The target was [ribosomal protein bS18]-alanine N-acetyltransferase from Actinomycetes.

Target sequence: MTREATEADVAAIAAIEQACFGGSAWSEALVREEVVSDRHVVLVDDDLTAYGAVSLAGETADLDRIAVLPGARGRGIARDVLEELVDRARDLGAGRLLLEVAADNAPAIGLYESFGFDTISTRRGYYAGGVDALVMELTIAEWR

Starting antibody Fv, numbered sequentially along each chain: VH: EVQLLESGGGLVQPGGSLRLSCAASGFTISRFDTNWVRQAPGKGLEWVSSIRPEGGATYYADSVKGRFTISRDNSKNTLYLQMNSLRAEDTAVYYCAGEPGGFGFEVWGQGTTVTVSS VL: DIQMTQSPSSLSASVGDRVTITCRSSQRIQKDVNWYQQKPGKAPKLLIFVGTYLASGVPSRFRGSGSETDFTLTISGLQPEDSATYYCQQDYDQPMTFGGGTKVEIK

Computed backbone of the complex, before any changes:
Amino acid sequence: MTREATEADVAAIAAIEQACFGGSAWSEALVREEVVSDRHVVLVDDDLTAYGAVSLAGETADLDRIAVLPGARGRGIARDVLEELVDRARDLGAGRLLLEVAADNAPAIGLYESFGFDTISTRRGYYAGGVDALVMELTIAEWR
Amino acid sequence: EVQLLESGGGLVQPGGSLRLSCAASGFTISRFDTNWVRQAPGKGLEWVSSIRPEGGATYYADSVKGRFTISRDNSKNTLYLQMNSLRAEDTAVYYCAGEPGGFGFEVWGQGTTVTVSS
Amino acid sequence: DIQMTQSPSSLSASVGDRVTITCRSSQRIQKDVNWYQQKPGKAPKLLIFVGTYLASGVPSRFRGSGSETDFTLTISGLQPEDSATYYCQQDYDQPMTFGGGTKVEIK
């Protein structure tokens, strides 16, 4: 079960960030900014083991983050969060969802492809170490 | 309201140094890609440097690599460009630009002018 | 480096006209082209990203199209406020590069 995050969830989201991303984790202050912003939709699961965030700009939404605690992976939670983010973005008027993902992140790419994302472009050498980013798109108006 | 404001431009001799600042408000500098883009008088736009969010990986145009350093101070919400060994061809208006959506330069400052002349 | 060649370098058109600006890349770059508008003395403004998507608040008279090596910005129903210089920019490979610009004047 997923729901919109509130300021009360900020510490739990920051803990998910630290567990998933370590030195690249969003700070608690950045997480709070995402949660309180009316330009963002931030969702958590009931157990506070996963969260996701999208930014909204007219007809285009951007997937900013999706994270699941290591101990909770493999249970379809990421897919459930993503499904609810897409529903919320559609309700708010978005016609498409864009994301960037490291070309060597096979698990994430597999999730996005199974969800219906298509790769529409590439940014060569975007990530450190010369790793490409894939630009992927989901057409929300046709989803469900 | 999202704003970027550059400062630190001026007149400098060849071989000199300047440090440009870009103060952000309504825009958290550490969340998004931020960039320096310059425009020589009467010329087009040239990308100079980028810094990635979170980990802070940095990237430079070949024309400035080794001479310029991009950095940020998250506590001051400010982007910097340290420019060393300046040359006449570095004369330009310097813009800072942000990518809050991750696709294209959506937010721009008004620019600060750097003139490198003897 | 990927070169972006814009044409024409300038054009003059009337209010209500349809204006087409082209940008050609020196190699295949999929769709990763952005378009910017810049008025004299002002910073550029993003119009189109990833080839075809309108930036927030940009009027629908602006349309981006093309892929691979040939890209087009079309302004349908030119307005007085569209007098500006327009730049394409590729975001496919480092260094990011801009076209040389197209100055659009209202006549």
């Amino acid at each position: 079960m997923t729901r919109e995050a509130t300021e009360a969830d900020v510490a739990a989201i920051a803990a998910i960030e630290q567990a998933c991303f370590g030195g690249s984790a969003w700070s608690e202050a950045l997480v709070r900014e995402e949660v309180v912003s009316d330009r963002h939709v931030v969702l958590v699961d009931d157990d506070l083991t996963a969260y996701g965030a999208v930014s909204l700009a007219g007809e285009t939404a951007d997937l900013d983050r999706i994270a699941v605690l290591p101990g909770a992976r493999g249970r379809g939670i990421a897919r459930d969060v993503l499904e609810e983010l897409v529903d919320r973005a559609r309700d708010l008027g978005a016609g498409r969802l864009l994301l960037e993902v490291a070309a060597d992140n096979a698990p994430a790419i597999g999730l996005y492809e199974s969800f219906g994302f298509d790769t529409i472009s590439t940014r060569r050498g975007y990530y450190a170490g010369g790793v490409d980013a894939l630009v992927m798109e989901l057409t929300i108006a046709e989803w469900r | 309201e999202v704003q970027l404001l550059e400062s630190g431009g001026g007149l400098v001799q060849p071989g000199g140094s300047l440090r440009l600042s870009c103060a952000a408000s309504g825009f958290t500098i550490s969340r998004f890609d931020t960039n320096w883009v310059r425009q020589a008088p009467g010329k087009g736009l040239e990308w100079v440097s980028s810094i990635r969010p979170e980990g802070g990986a940095t990237y430079y145009a070949d024309s400035v690599k080794g001479r310029f350093t991009i950095s940020r101070d998250n506590s001051k919400n400010t982007l910097y460009l340290q420019m060393n060994s300046l040359r006449a061809e570095d004369t330009a208006v310097y813009y800072c630009a942000g990518e809050p959506g991750g696709f294209g330069f959506e937010v721009w400052g008004q620019g600060t002018t750097v003139t490198v002349s003897s | 480096d990927i070169q972006m060649t814009q044409s024409p370098s300038s054009l003059s058109a009337s209010v209500g006209d349809r204006v087409t600006i082209t940008c050609r890349s020196s190699q295949r770059i999929q769709k990763d082209v952005n378009w910017y508008q810049q008025k004299p003395g002002k910073a550029p403004k993003l119009l189109i990203f990833v080839g075809t998507y309108l930036a927030s608040g940009v009027p629908s008279r602006f349309r981006g199209s093309g892929s691979e090596t040939d890209f087009t910005l079309t302004i349908s129903g030119l307005q007085p406020e569209d007098s500006a210089t327009y730049y394409c920019q590729q975001d496919y490979d480092q260094p990011m590069t801009f076209g040389g610009g197209t100055k659009v004047e209202i006549k």

All structures and binding effects described here came from computation, not measurement.

The first variant combined heavy Phe103 to Leu with light Gln30 to Gly, Tyr92 to Arg and Asp93 to Gln. Predicted binding was greatly reduced, and the starting Fv remained the working design. Originally, heavy Phe103 in CDR-H3 lay against target Leu98, Leu99, Val135 and their neighbours, while the light residues, in CDR-L1 and CDR-L3, held target Ser121, Thr122 and Arg124. The variant could not be placed reliably, so no individual mutation could be blamed.

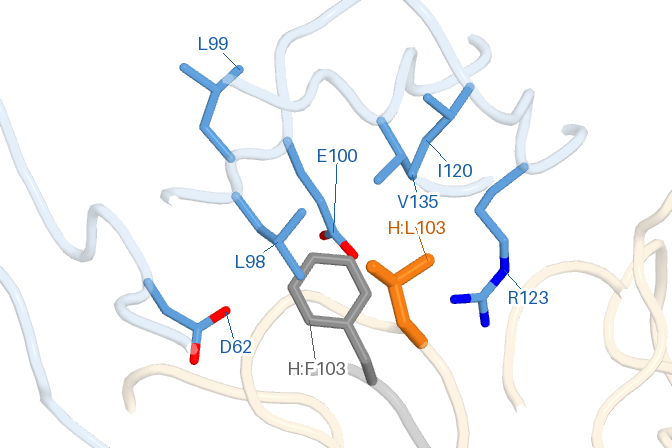
Heavy Phe103 to Leu near target Leu98, Leu99 and Val135, with the old side chain gray, the new one orange and target residues blue. The close-ups each come from a single predicted structure, whose polar contacts are dashed; some don't hold up in repeat predictions, and the text doesn't count them.

With heavy Glu54 to Tyr, Tyr59 to Trp and Gly102 to Lys, plus light Asp93 to Asn, the modelled interaction got weaker. Heavy Tyr54 in CDR-H2 gained a hydrogen bond to target Trp26, and heavy Lys102 paired with target Asp64. However, heavy Trp59 lost the hydrogen bond to the target Tyr126 backbone, and neutral light Asn93 gave up the salt bridge to target Arg124. The losses may have outweighed the gains.

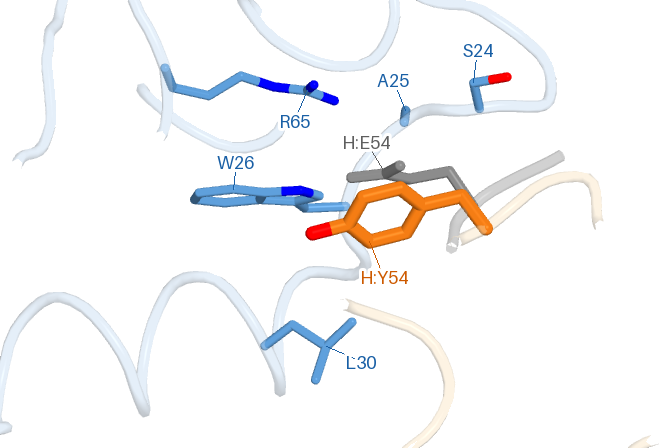
Heavy Glu54 to Tyr beside target Ser24, Trp26 and Leu30.

Heavy Arg31 to Tyr and Tyr59 to Phe, together with light Gln30 to Glu and Asp93 to Asn, were computed to be unfavorable. In CDR-H1, heavy Tyr31 hydrogen-bonded to target Ser27 but could not replace the arginine's salt bridge to target Glu34. Light Glu30 kept its predecessor's contacts, whereas heavy 59 and light 93 again lost their polar links. Several missing bonds probably added up.

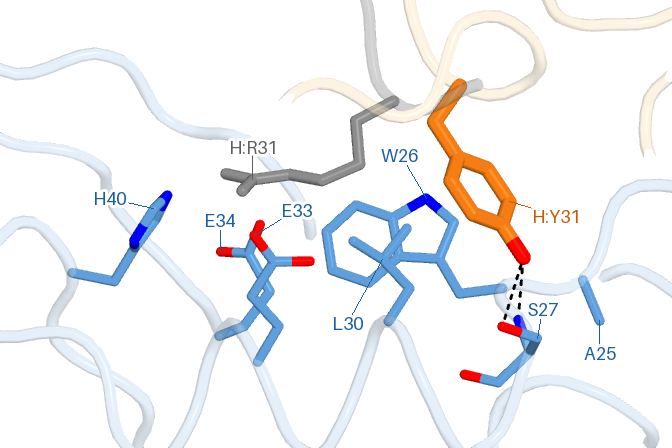
Heavy Arg31 to Tyr near target Ser27, Leu30 and Glu34.

Pairing heavy Arg31 to Phe with heavy Glu54 to Tyr sharply reduced predicted binding. No dependable binding geometry emerged. As in the preceding variant, an aromatic ring had replaced the positive partner of target Glu34, a plausible cost that could not be separated from the second mutation.

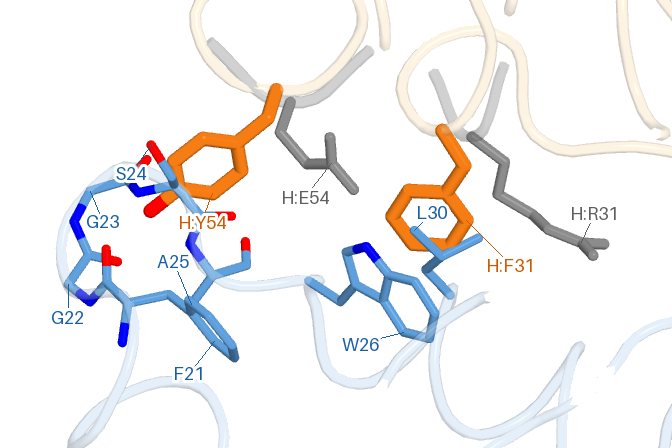
Heavy Arg31 to Phe and Glu54 to Tyr, overlaid on the earlier pose near target Ser24, Trp26 and Leu30.

Light Tyr53 to Lys, on its own, was computed to be strongly unfavorable. This CDR-L2 tyrosine had rested on target Arg96, Leu98 and Ile120 and hydrogen-bonded to target Glu137. The variant's placement was uncertain, but losing a broad ring and bringing positive charge near target Arg96 could both have hurt.

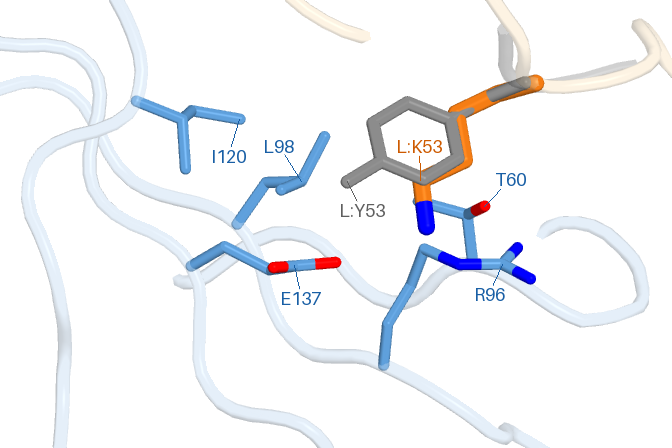
Light Tyr53 to Lys, overlaid on the earlier pose among target Arg96, Leu98, Ile120 and Glu137.

Light Asp32 to Ser improved predicted binding, and this variant became the working design. The CDR-L1 serine kept the backbone hydrogen bond to target Ser121 and added bonds to that residue and the target Thr122 backbone. Target Arg123 lost its salt bridges to light Asp32 and Asp91 but paired with heavy Glu99, while heavy Arg31 gained a bridge to target Asp64. A small hydroxyl side chain seemed to suit this strand better than a carboxylate.

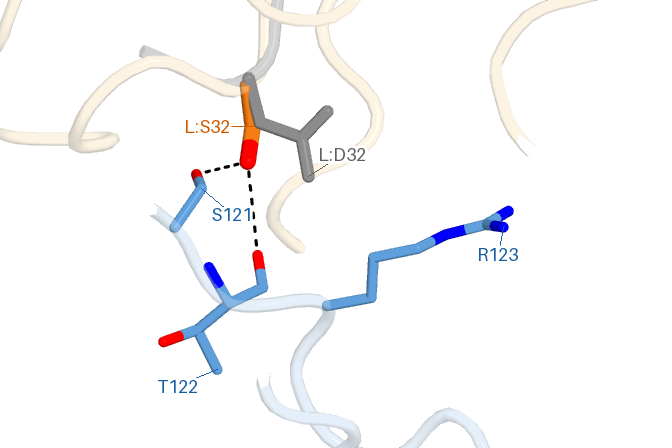
Light Asp32 to Ser alongside target Ser121, Thr122 and Arg123.

The modelled interaction got stronger with heavy Pro53 to Arg and Glu54 to Asp, and both were carried forward. Heavy Arg53 only grazed target Glu100 and Tyr126, and the shorter heavy Asp54 no longer rested on target Ser24. Elsewhere, light Asp91 gained packing and a backbone hydrogen bond with target Arg123. Positive charge near target Glu100 may have helped, but the direct contacts explained little.

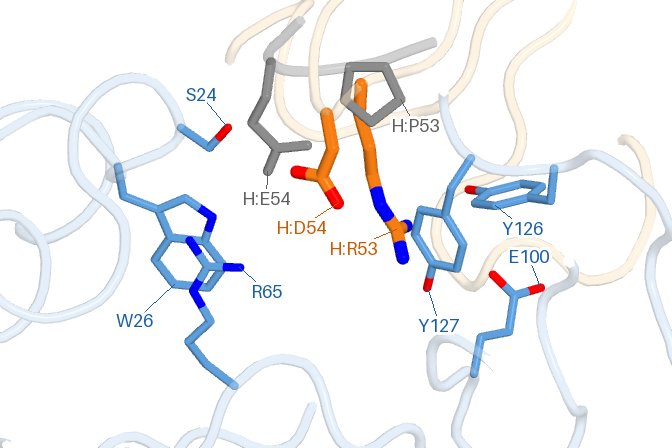
Heavy Pro53 to Arg and Glu54 to Asp near target Ser24, Arg65, Glu100 and Tyr126.

Heavy Tyr59 to Phe left predicted binding essentially unchanged, and the tyrosine was kept. Removing the hydroxyl cost hydrogen bonds to the backbone of target Gly125 and Tyr126. Those bonds apparently contributed little, which suggested that other mutations had mattered more in the earlier variants altering this position.

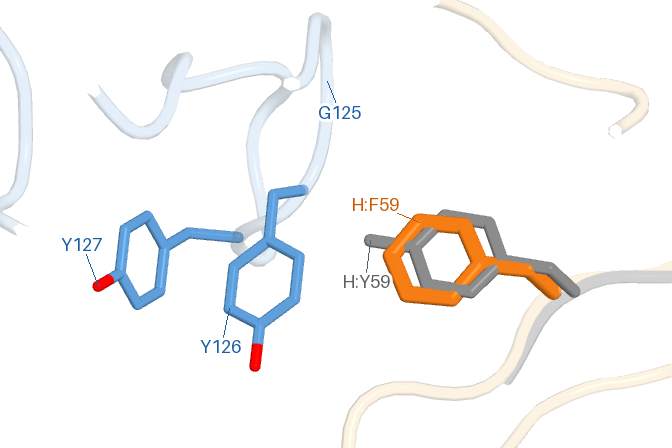
Heavy Tyr59 to Phe beside target Gly125, Tyr126 and Tyr127.

The next variant carried heavy Arg52 to Lys and Tyr59 to Leu with light Tyr53 to Arg and Tyr92 to Phe. It was computed to be unfavorable. Heavy Lys52 lost the hydrogen bond to the target Tyr126 backbone, heavy Leu59 made no lasting contact, and light Phe92 behaved like the tyrosine. Light Arg53 formed a salt bridge with target Glu137, but left target Leu98 and Ile120 and sat near the like charge of target Arg96. As with lysine, a positive side chain looked a poor substitute for the ring.

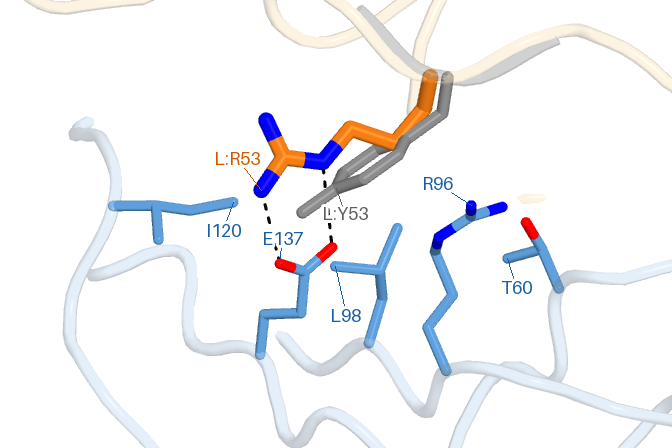
Light Tyr53 to Arg among target Arg96, Leu98, Ile120 and Glu137.

Predicted binding was about the same after heavy Ala57 to Thr, which was not retained. The CDR-H2 alanine had no persistent target contact, and threonine merely brushed target Ala128, consistent with a peripheral position.

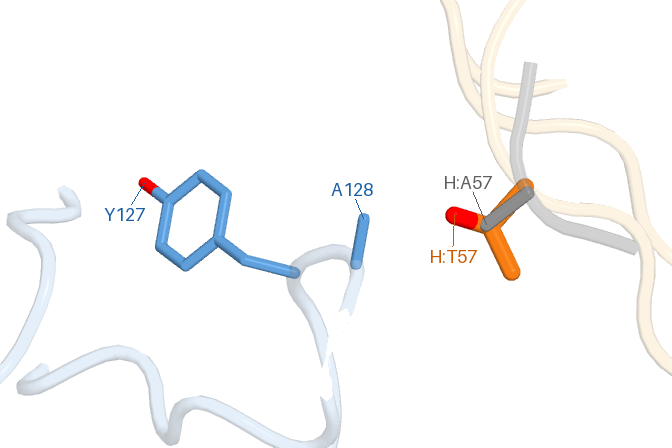
Heavy Ala57 to Thr near target Tyr127 and Ala128.

Combining heavy Phe27 to Met and Phe103 to Leu with light Phe49 to Asn and Ser56 to Asp weakened the modelled interaction. Heavy Leu103 still met target Leu98 and Val135 but no longer reached target Leu99 or Glu100. In the framework, light Asn49 lost the ring's packing on target Thr60 and Leu98. Heavy 27 had been marginal, and light 56 stayed against target Ala57, so reduced coverage of the target's strands was the likeliest cause.

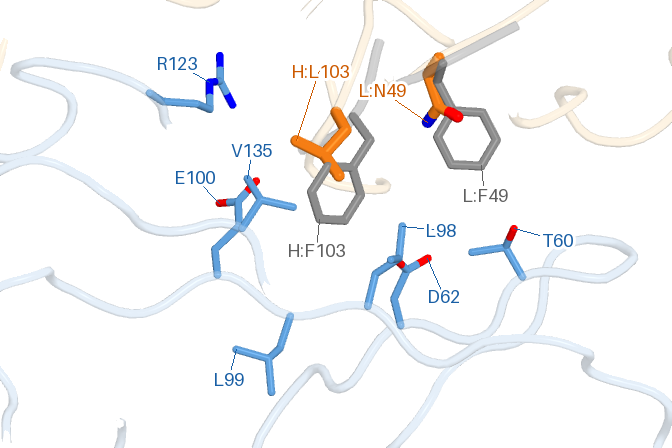
Heavy Phe103 to Leu and light Phe49 to Asn near target Thr60, Leu98 and Val135.

Heavy Gly102 to Ile made no clear difference to predicted binding, so the working design stood. The isoleucine kept the backbone hydrogen bond to target Arg123 and added packing on target Glu100, Arg123 and Tyr126. Meanwhile, heavy Phe103 withdrew from target Leu99 and Glu100, perhaps cancelling the gain.

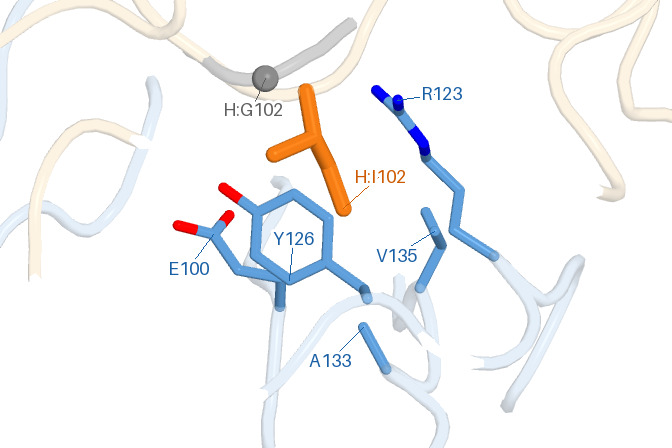
Heavy Gly102 to Ile near target Glu100, Arg123 and Tyr126.

Heavy Phe32 to Tyr, Pro100 to His and Gly102 to Ile, with light Asp91 to Glu, were computed to be favorable and together entered the working design. Heavy Ile102 now covered target Asp62, Leu98, Leu99, Glu100 and Val135, while heavy Phe103 shifted toward target Arg123. The longer light Glu91 formed a salt bridge with that arginine. Heavy Tyr32 and His100 made only glancing contacts with target His40 and Asp62, respectively. Because the isoleucine alone had been neutral, the gain appeared to require at least one of its companions.

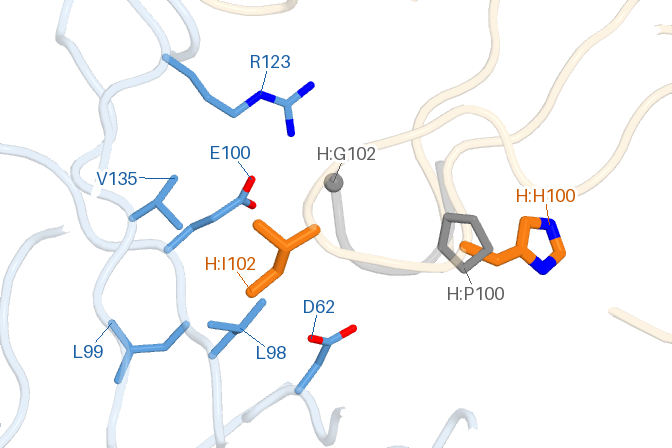
Heavy Gly102 to Ile and Pro100 to His near target Asp62, Leu98, Glu100 and Val135.

Heavy Asp33 to Phe reduced predicted binding and was dropped. The CDR-H1 ring still lay against target Tyr126 but could not make the aspartate's hydrogen bond to it. Heavy Arg53 also lost the links it had by then formed with target Glu100 and Tyr126. New hydrogen bonds from CDR-H3 apparently did not make up for this disrupted polar network.

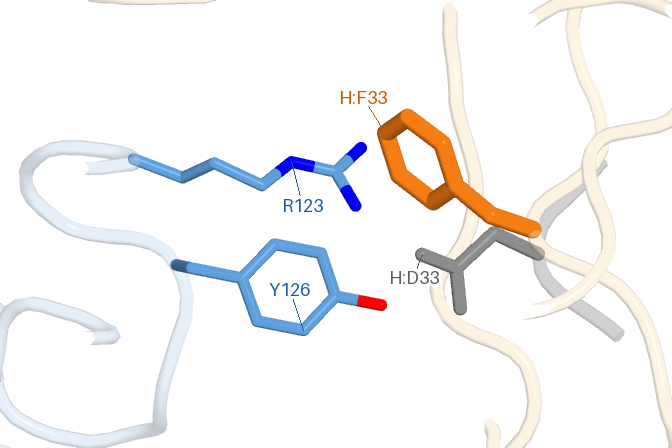
Heavy Asp33 to Phe beside target Arg123 and Tyr126.

The best design overall carried heavy Tyr32, Arg53, Asp54, His100 and Ile102 with light Ser32 and Glu91. Its predicted binding was greatly improved over the start, and its interface was modelled with confidence.

Final sequence: VH: EVQLLESGGGLVQPGGSLRLSCAASGFTISRYDTNWVRQAPGKGLEWVSSIRRDGGATYYADSVKGRFTISRDNSKNTLYLQMNSLRAEDTAVYYCAGEHGIFGFEVWGQGTTVTVSS VL: DIQMTQSPSSLSASVGDRVTITCRSSQRIQKSVNWYQQKPGKAPKLLIFVGTYLASGVPSRFRGSGSETDFTLTISGLQPEDSATYYCQQEYDQPMTFGGGTKVEIK

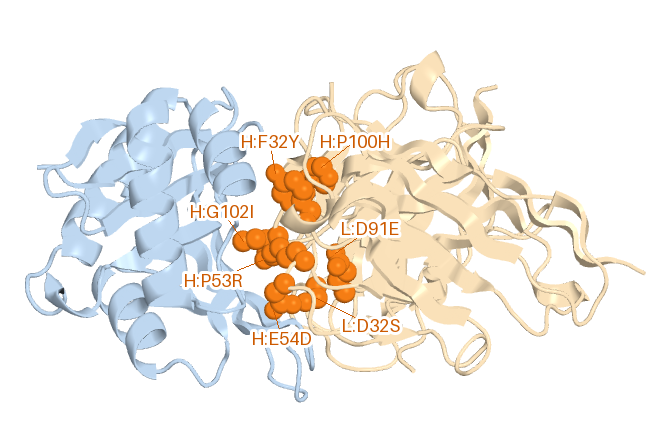
The final complex, with the target pale blue, the binder pale orange and the changed side chains as orange spheres.

The predictions favored a binder that gripped the target's Ser121 to Tyr126 stretch with polar groups and covered the neighbouring strands with nonpolar ones. The clearest preferences, from single mutations, were a small hydroxyl at light 32 for target Ser121 and Thr122, tyrosine at light 53 over target Leu98 and Ile120, and a hydrogen-bonding aspartate at heavy 33 for target Tyr126.

Combined variants and the final contacts supported acidic heavy 99 and light 91 around target Arg123, arginine at heavy 31 for target Glu34 and Asp64, and arginines at heavy 52 and 53 for target Tyr126 and Glu100. They also favored bulky hydrophobic residues at heavy 102 and 103 and light 49, with light Gln30 and Tyr92 lying along target Ser121 to Arg124. Heavy 57 and the hydroxyl of heavy Tyr59 mattered little. The models argued against positive charge at light 53 and phenylalanine at heavy 33 and, less directly, against aromatics at heavy 31 or smaller side chains at heavy 103 and light 49.